# Mutating a minibinder against a NifU N-terminal domain

The target is a NifU N-terminal domain-containing protein of the NIF iron-sulfur cluster assembly system, from an unclassified Candidatus Rokubacteria organism. Its site poses a mixed chemical problem: a β-strand runs through a short glycine- and cysteine-containing loop into a helix, setting polar groups beside nonpolar ones. A binder has to compensate for the water it strips from the former while matching the shape of the latter.

Target sequence: MMREPDGVGEGEYPECMDLARVYLRVRRGRVVEARFQSYGCGPTIATSSAGTELITGAPLEELVELSSARVERAVGGLPEDRAHAAEVVSAAIRAAARDALGRMGRT

Starting design, a 66-residue minibinder: GIKRTYSIELIFRKGNNEATLRRPGLEIESEQELIAIADREIEEARSFGFELLERALSEKVVVLNQ

The predicted pose of the binder on its target:
Amino acid sequence: MMREPDGVGEGEYPECMDLARVYLRVRRGRVVEARFQSYGCGPTIATSSAGTELITGAPLEELVELSSARVERAVGGLPEDRAHAAEVVSAAIRAAARDALGRMGRT
Amino acid sequence: GIKRTYSIELIFRKGNNEATLRRPGLEIESEQELIAIADREIEEARSFGFELLERALSEKVVVLNQ
Repeated sequence: MMREPDGVGEGEYPECMDLARVYLRVRRGRVVEARFQSYGCGPTIATSSAGTELITGAPLEELVELSSARVERAVGGLPEDRAHAAEVVSAAIRAAARDALGRMGRT
Repeated sequence: GIKRTYSIELIFRKGNNEATLRRPGLEIESEQELIAIADREIEEARSFGFELLERALSEKVVVLNQ
């Protein structure tokens, strides 16, 4: 959880009840801090942590198209039956980046 | 008949990040297995730098229709 985030996004995988929520603080179009809340198995939790580390310092426009493969590499790879963790986390990051861009345009 | 299911909920923190691990509806044979599963999940989370904030282990008994 983050007080007054600049962007918030969620990703989920209902079949496994996995959910990740990502919070961004942004300055000059770049992520200066990323935090997460996640629900799920160990791989989803670990992937959320690696994903927020991956995106810190990144420009928002790069993140709106962040692939699950890039998140999977950041956590060091995932077994096939756990690959959904990367999709959950990357979806949350993409959504948070879109939210942050939208909020900036509203002002 | 009666069905017993078990649940695990673990709340972790790493710096300013929070994570919840949930294993609902575990069909296992004993409370000892429940504890072993929880301990393994805690150890794994700690290896990624998380700290345990809360552990909740529970049992649910469901009466089955006949």

All structures and binding effects here are computed, not measured. The starting design has no reliably predicted position on the target. Each mutant is built on the running best and compared with it, and mutations always refer to binder residues.

## Arg22Val

The computed call for Arg22Val is that binding is up. With arginine at this position in the binder's second strand, the complex is undefined. With valine, a pose emerges in which the side chain rests against target Tyr39 and Gly40, and the backbone hydrogen-bonds to that of Gly40.

Valine is compact, nonpolar and well suited to strands, so it probably settles against this turn more readily than a long, charged arginine. The mutant becomes the running best.

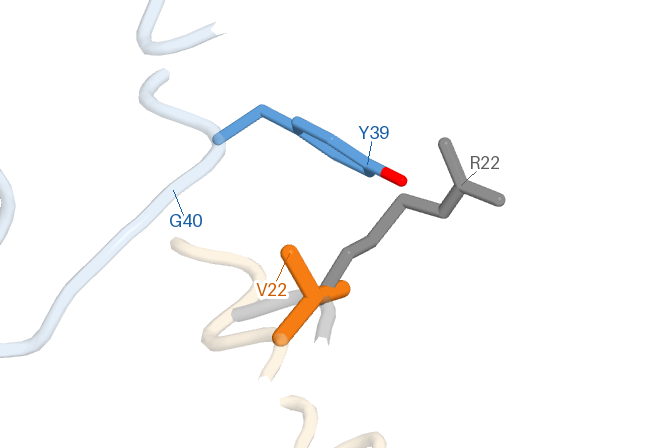
Arg22Val beside target Tyr39 and Gly40, with the old side chain in gray, the new one in orange and target residues in blue. In every panel, a dashed line is a polar contact in that particular model; only those that persist from model to model count as bonds in the text.

## Leu21Gln

With Leu21Gln, the binder is expected to bind less tightly. Leu21, also in the second strand, touches target Cys41, Gly42 and Ile45, where the loop enters the helix. Glutamine replaces these contacts with a hydrogen bond to the backbone of target Pro43, and the pose shifts.

Binder Phe12 now reaches target Ile45. Binder Asn16 trades its packing against target Arg35 for a backbone hydrogen bond, while binder Asn17 leaves target Phe36 to bond with the Ala34 backbone. The new polar contacts apparently do not repay the lost nonpolar fit. Leu21 stays.

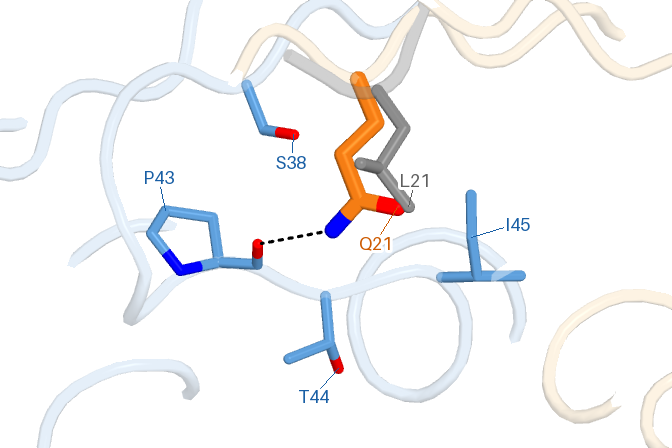
Leu21Gln near target Ser38, Pro43, Thr44 and Ile45, with the old binder superimposed on the new pose.

## Leu21Met

Leu21Met, when placed in the running best, is predicted to shift binding very unfavorably. Leucine's contacts with target Cys41, Gly42 and Ile45 give way to a complex with no dependable geometry. Methionine is similarly nonpolar but unbranched and more flexible, which suggests that shape matters here as well as hydrophobicity. The mutation is dropped.

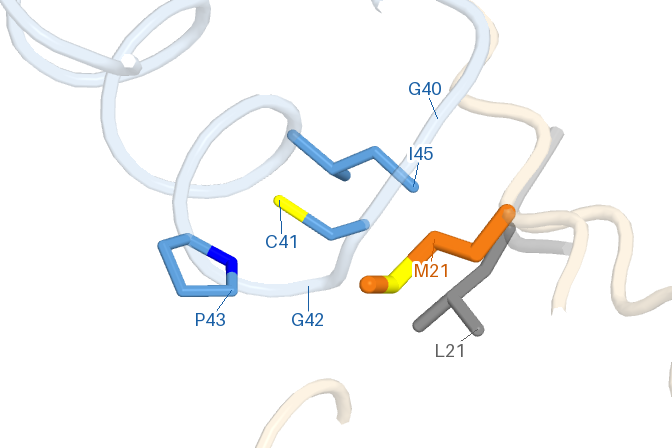
Leu21Met superimposed on the earlier pose, near target Gly40, Cys41, Gly42, Pro43 and Ile45.

## Thr20Val

With the running best as the baseline, Thr20Val lowers predicted affinity. Both residues make backbone hydrogen bonds to target Ser38 and Gly40, and both lie against Tyr39, so the contacts do not explain the loss. The swap replaces a hydroxyl with a methyl group, which might be less comfortable if the position is partly exposed to water. Thr20 is retained.

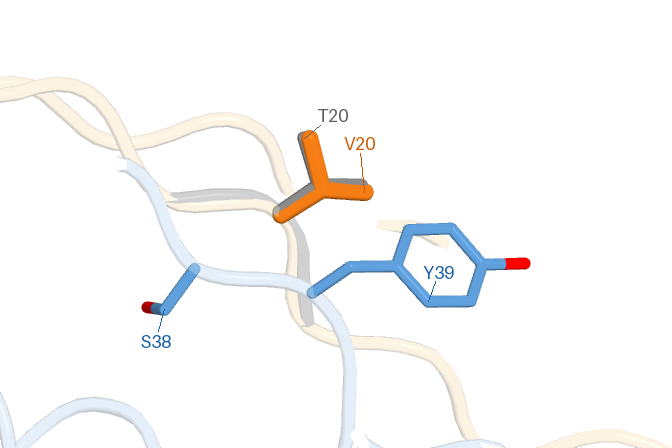
Thr20Val beside target Ser38 and Tyr39.

## Asn17Lys

Under the Asn17Lys variant, interaction with the target is predicted to be strongly disfavored. Asn17, early in the binder's second strand, leans on target Phe36 and hydrogen-bonds to its backbone. With lysine, no trustworthy pose is found.

A short amide can both donate and accept hydrogen bonds close to the main chain. Lysine cannot reproduce that geometry, and it may also bring unwelcome positive charge near target Arg35. Asn17 remains.

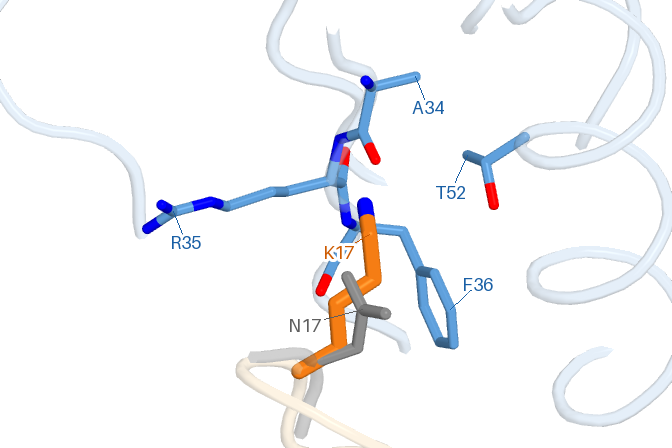
Asn17Lys superimposed on the earlier pose, near target Ala34, Arg35, Phe36 and Thr52.

## Glu44Phe/Phe48Trp

Glu44Phe/Phe48Trp greatly strengthens modelled binding. Both positions lie in the binder's helix. Glu44 has no persistent target contact, whereas Phe44 lies against target Gly42 and Ala46. Phe48 touches only target Ala46, while the larger Trp48 extends to Ala50 and Val75 as well. Binder Leu21 loses contact with target Cys41.

Glycine and alanine leave a low, nonpolar surface on the target helix, and broad aromatic rings plausibly cover it well. Because the mutations arrive together, neither can be credited alone. Both are carried forward in the new running best.

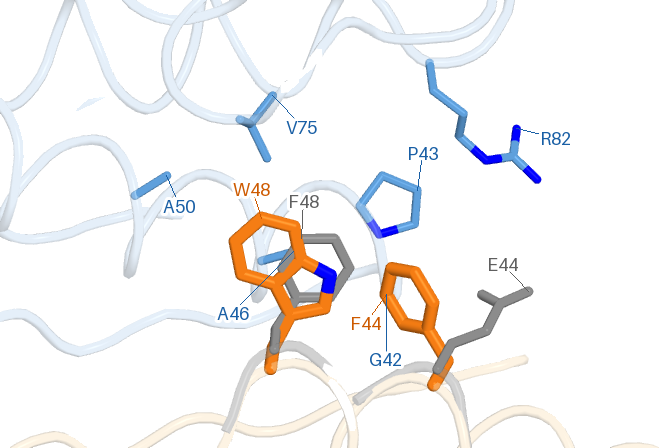
Glu44Phe/Phe48Trp with target Gly42, Pro43, Ala46, Ala50, Val75 and Arg82.

## Phe50Leu

The computed call for Phe50Leu is that binding is sharply down. Phe50 sits in the loop after the binder's helix and contacts target Phe36, Ile45 and Ser49, spanning the target's strand and helix. The leucine mutant has no reliable placement. Leucine keeps the nonpolar character but lacks the ring's reach and flat face, which may be needed to bridge these elements. Phe50 is kept.

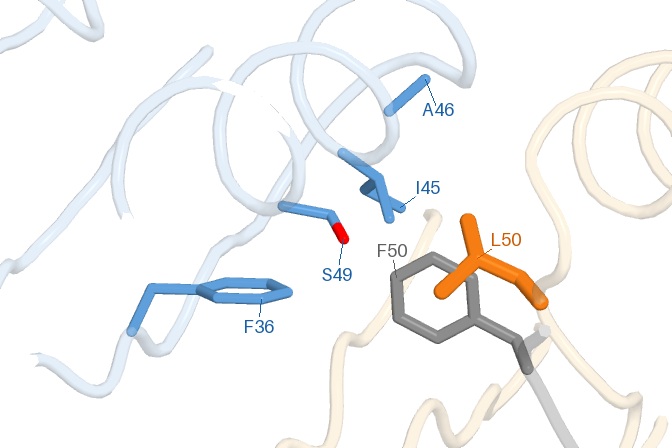
Phe50Leu with target Phe36, Ile45, Ala46 and Ser49.

## Ala19Leu

With Ala19Leu, the binder is expected to bind much less tightly. Ala19 points from the second strand onto target Ile45. Leucine instead meets target Phe36 and Ser48, and the binder moves.

Binder Lys14 loses its hydrogen bond to target Ser49, and binder Arg13 comes close to the like-charged target Arg35. Binder Asn16 exchanges its packing against Arg35 for a backbone hydrogen bond, and binder Asn17 switches from the target's Phe36 backbone to that of Ala34. The likely cause is that the original pose has room for little more than a methyl group here. Ala19 stays.

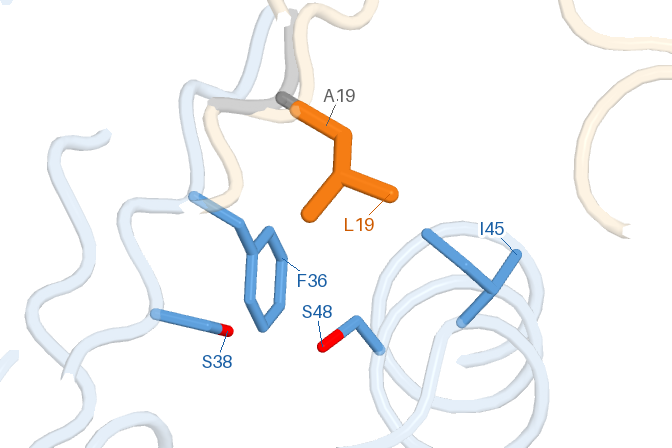
Ala19Leu near target Phe36, Ser38, Ile45 and Ser48, with the old binder superimposed on the new pose.

## Phe50Tyr

Phe50Tyr, when placed in the running best, shifts computed binding far in the unfavorable direction. Phenylalanine nestles against target Phe36, Ile45 and Ser49, but tyrosine yields no credible pose. Its hydroxyl may crowd the site or become buried without a partner. Together with the leucine result, this suggests a need for both the size of the ring and its nonpolar tip. The mutation is discarded.

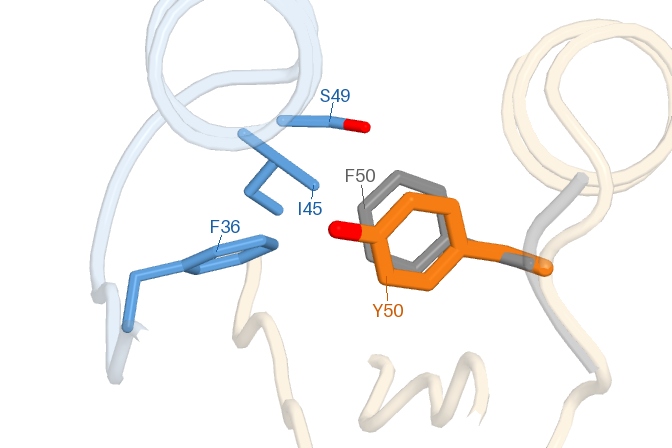
Phe50Tyr superimposed on the earlier pose, near target Phe36, Ile45 and Ser49.

## Glu41Tyr

With the running best as the baseline, Glu41Tyr reduces predicted affinity. Neither residue at this position in the binder's helix holds a steady contact with the target, so the contacts offer no explanation. The added ring finds no lasting partner across the interface, and Glu41 is retained.

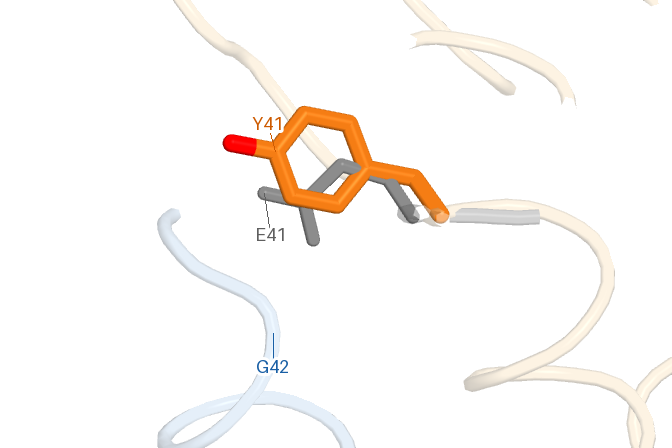
Glu41Tyr near target Gly42.

## Val22Ile

Under the Val22Ile variant, the modelled interaction is heavily disfavored. Isoleucine preserves the backbone hydrogen bond to target Gly40 but loses valine's close fit against Tyr39 and Gly40. Binder Leu21 regains contact with target Cys41, which evidently does not compensate.

Isoleucine is only one carbon larger than valine. With arginine also faring worse here, the inference is that this spot favors a compact side chain. Val22 stays.

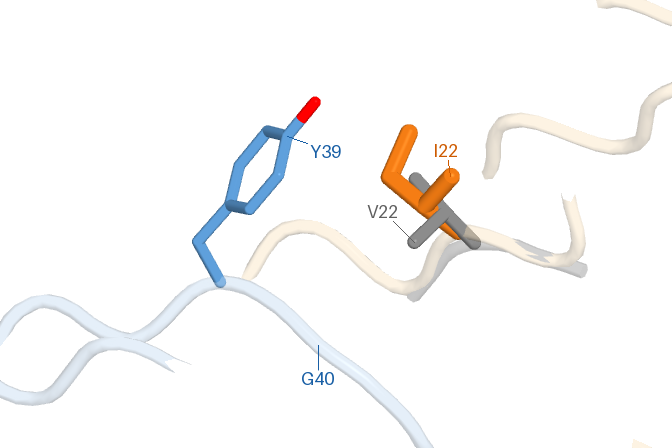
Val22Ile beside target Tyr39 and Gly40.

## Ala45Leu

Ala45Leu strengthens predicted binding. Ala45, in the binder's helix, makes no lasting contact, whereas leucine reaches target Gly42 and Ile45. Around it, binder Phe44 gains target Pro43, and binder Leu21 gives up target Gly42 while recovering Cys41.

The longer side chain appears to fill spare room between the helices. The same substitution at position 19 acts on an alanine that already touches target Ile45, which may explain the opposite result there. This mutant becomes the running best.

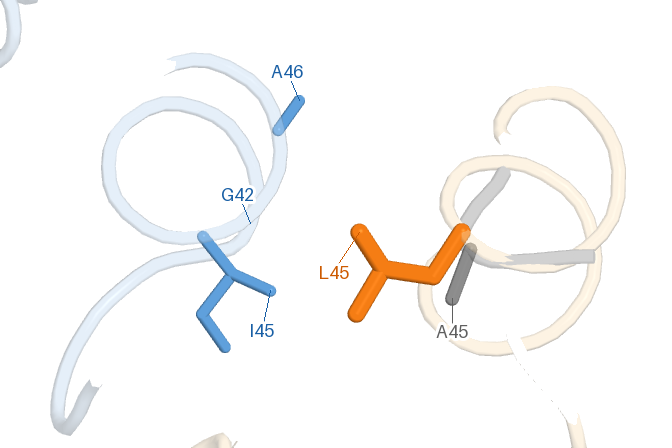
Ala45Leu with target Gly42, Ile45 and Ala46.

## Leu21Val

The computed call for Leu21Val is that binding is down. Leucine now lies against target Cys41 and Ile45, while the shorter valine only grazes Gly40, Gly42 and Ile45. Neighboring binder Val22 loses its packing against target Tyr39 and Gly40, although binder Glu41 gains a hydrogen bond to the target's Gly42 backbone.

Glutamine, methionine and valine all fall short here, suggesting that leucine's combination of reach, branching and nonpolar surface is what fits. Leu21 is kept.

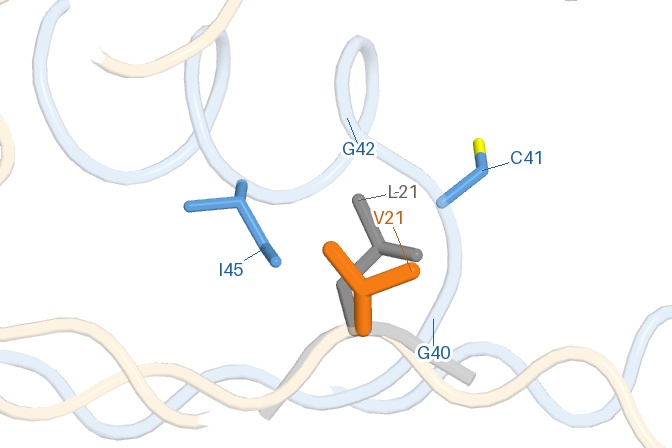
Leu21Val with target Gly40, Cys41, Gly42 and Ile45.

## Asn16Glu

With Asn16Glu, the binder is expected to bind about as tightly. Asn16, in the loop before the second strand, rests against target Arg35. Glutamate keeps that contact and adds a salt bridge to the same arginine. A charge pair near solvent often gains little over the hydration it replaces, which may account for the flat result. The mutation is not adopted.

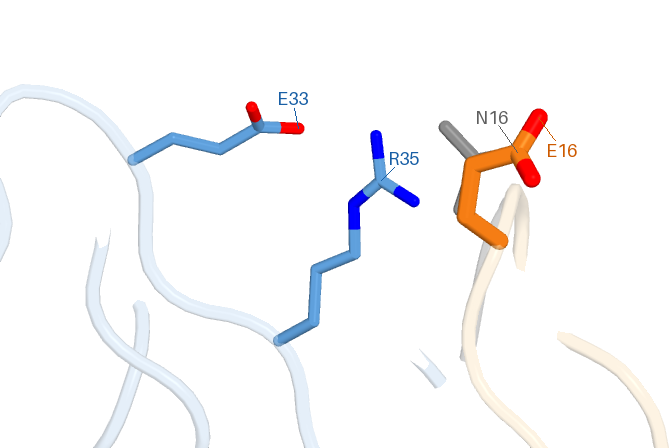
Asn16Glu near target Glu33 and Arg35.

## Ile2Leu

Ile2Leu, when placed in the running best, leaves predicted binding roughly where it was. Position 2 lies in the binder's first strand, and neither isomer engages the target consistently. An exchange of similar side chains away from the interface has little to alter. Ile2 remains.

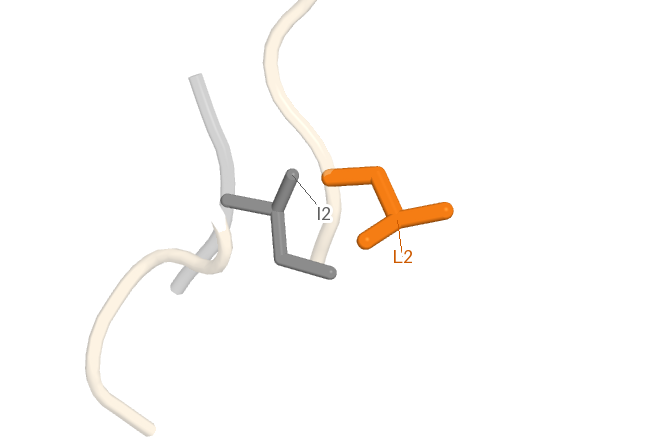
Ile2Leu, with no target residue close enough to be drawn.

## Glu43Ala

With the running best as the baseline, Glu43Ala keeps computed affinity about level. Although it is next to Phe44 in the binder's helix, position 43 has no stable target contact as either residue. Adjacent helical side chains point in different directions, which probably keeps this one out of the interface. Glu43 stays.

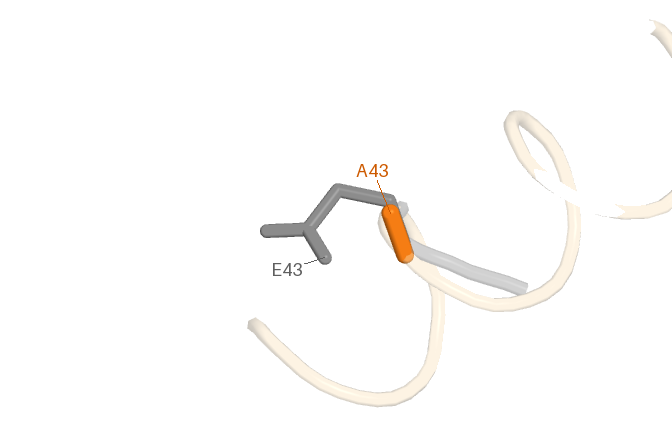
Glu43Ala, with no target residue near enough to show.

## Lys60Glu

Under the Lys60Glu variant, interaction with the target is predicted to be essentially unaffected. Neither residue at this position in the binder's third strand maintains a target contact, so the charge reversal seems too remote to matter. The running best is unchanged.

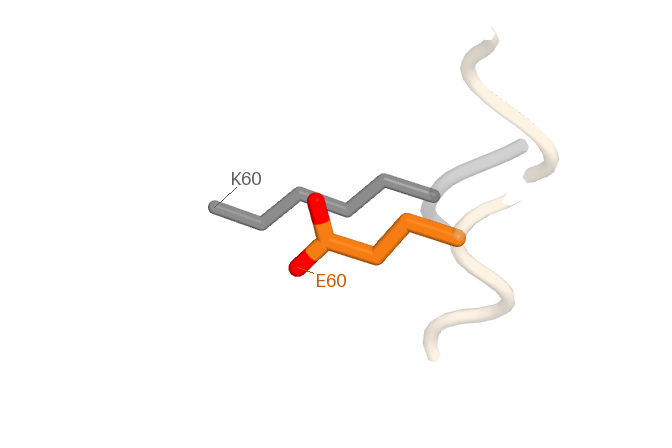
Lys60Glu, with no target residue within drawing range.

## The final design

The best design overall carries Arg22Val/Glu44Phe/Ala45Leu/Phe48Trp. It is predicted to bind far better than the starting design, with a confidently modelled interface.

Final sequence: GIKRTYSIELIFRKGNNEATLVRPGLEIESEQELIAIADREIEFLRSWGFELLERALSEKVVVLNQ

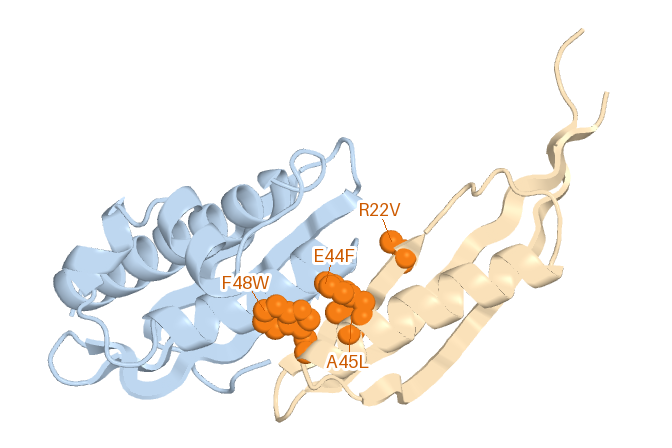
The whole final complex, with the target in pale blue, the binder in pale orange and the side chains that differ from the start as orange spheres.

## What this target wants from a binder

The predictions favor a binder strand paired with the target's strand and adjoining loop. Binder Glu18, Thr20 and Val22 supply backbone hydrogen bonds along target Phe36, Ser38 and Gly40. The preferred side chains are a short amide at 17, a small alanine at 19, threonine at 20, leucine at 21 and a compact valine at 22.

They also favor nonpolar cover for the target helix: aromatic rings at binder positions 44 and 48, tested only together, and leucine at 45. Binder Phe50 bridges target Phe36, Ile45 and Ser49. Further contacts, not tested by mutation, come from binder Lys14 with target Ser49 and Glu53, the binder Glu18 hydrogen bond to target Gln37, and binder Pro24 with target Met17.

The models argue against extra bulk at binder positions 19 and 22, lysine at 17, tyrosine at 41, and even close substitutes at 20, 21 and 50. A salt bridge from position 16 and the changes tried at 2, 43 and 60 make little predicted difference. The favored designs keep the closely fitted strand intact and add nonpolar surface where the binder's helix can reach the target's.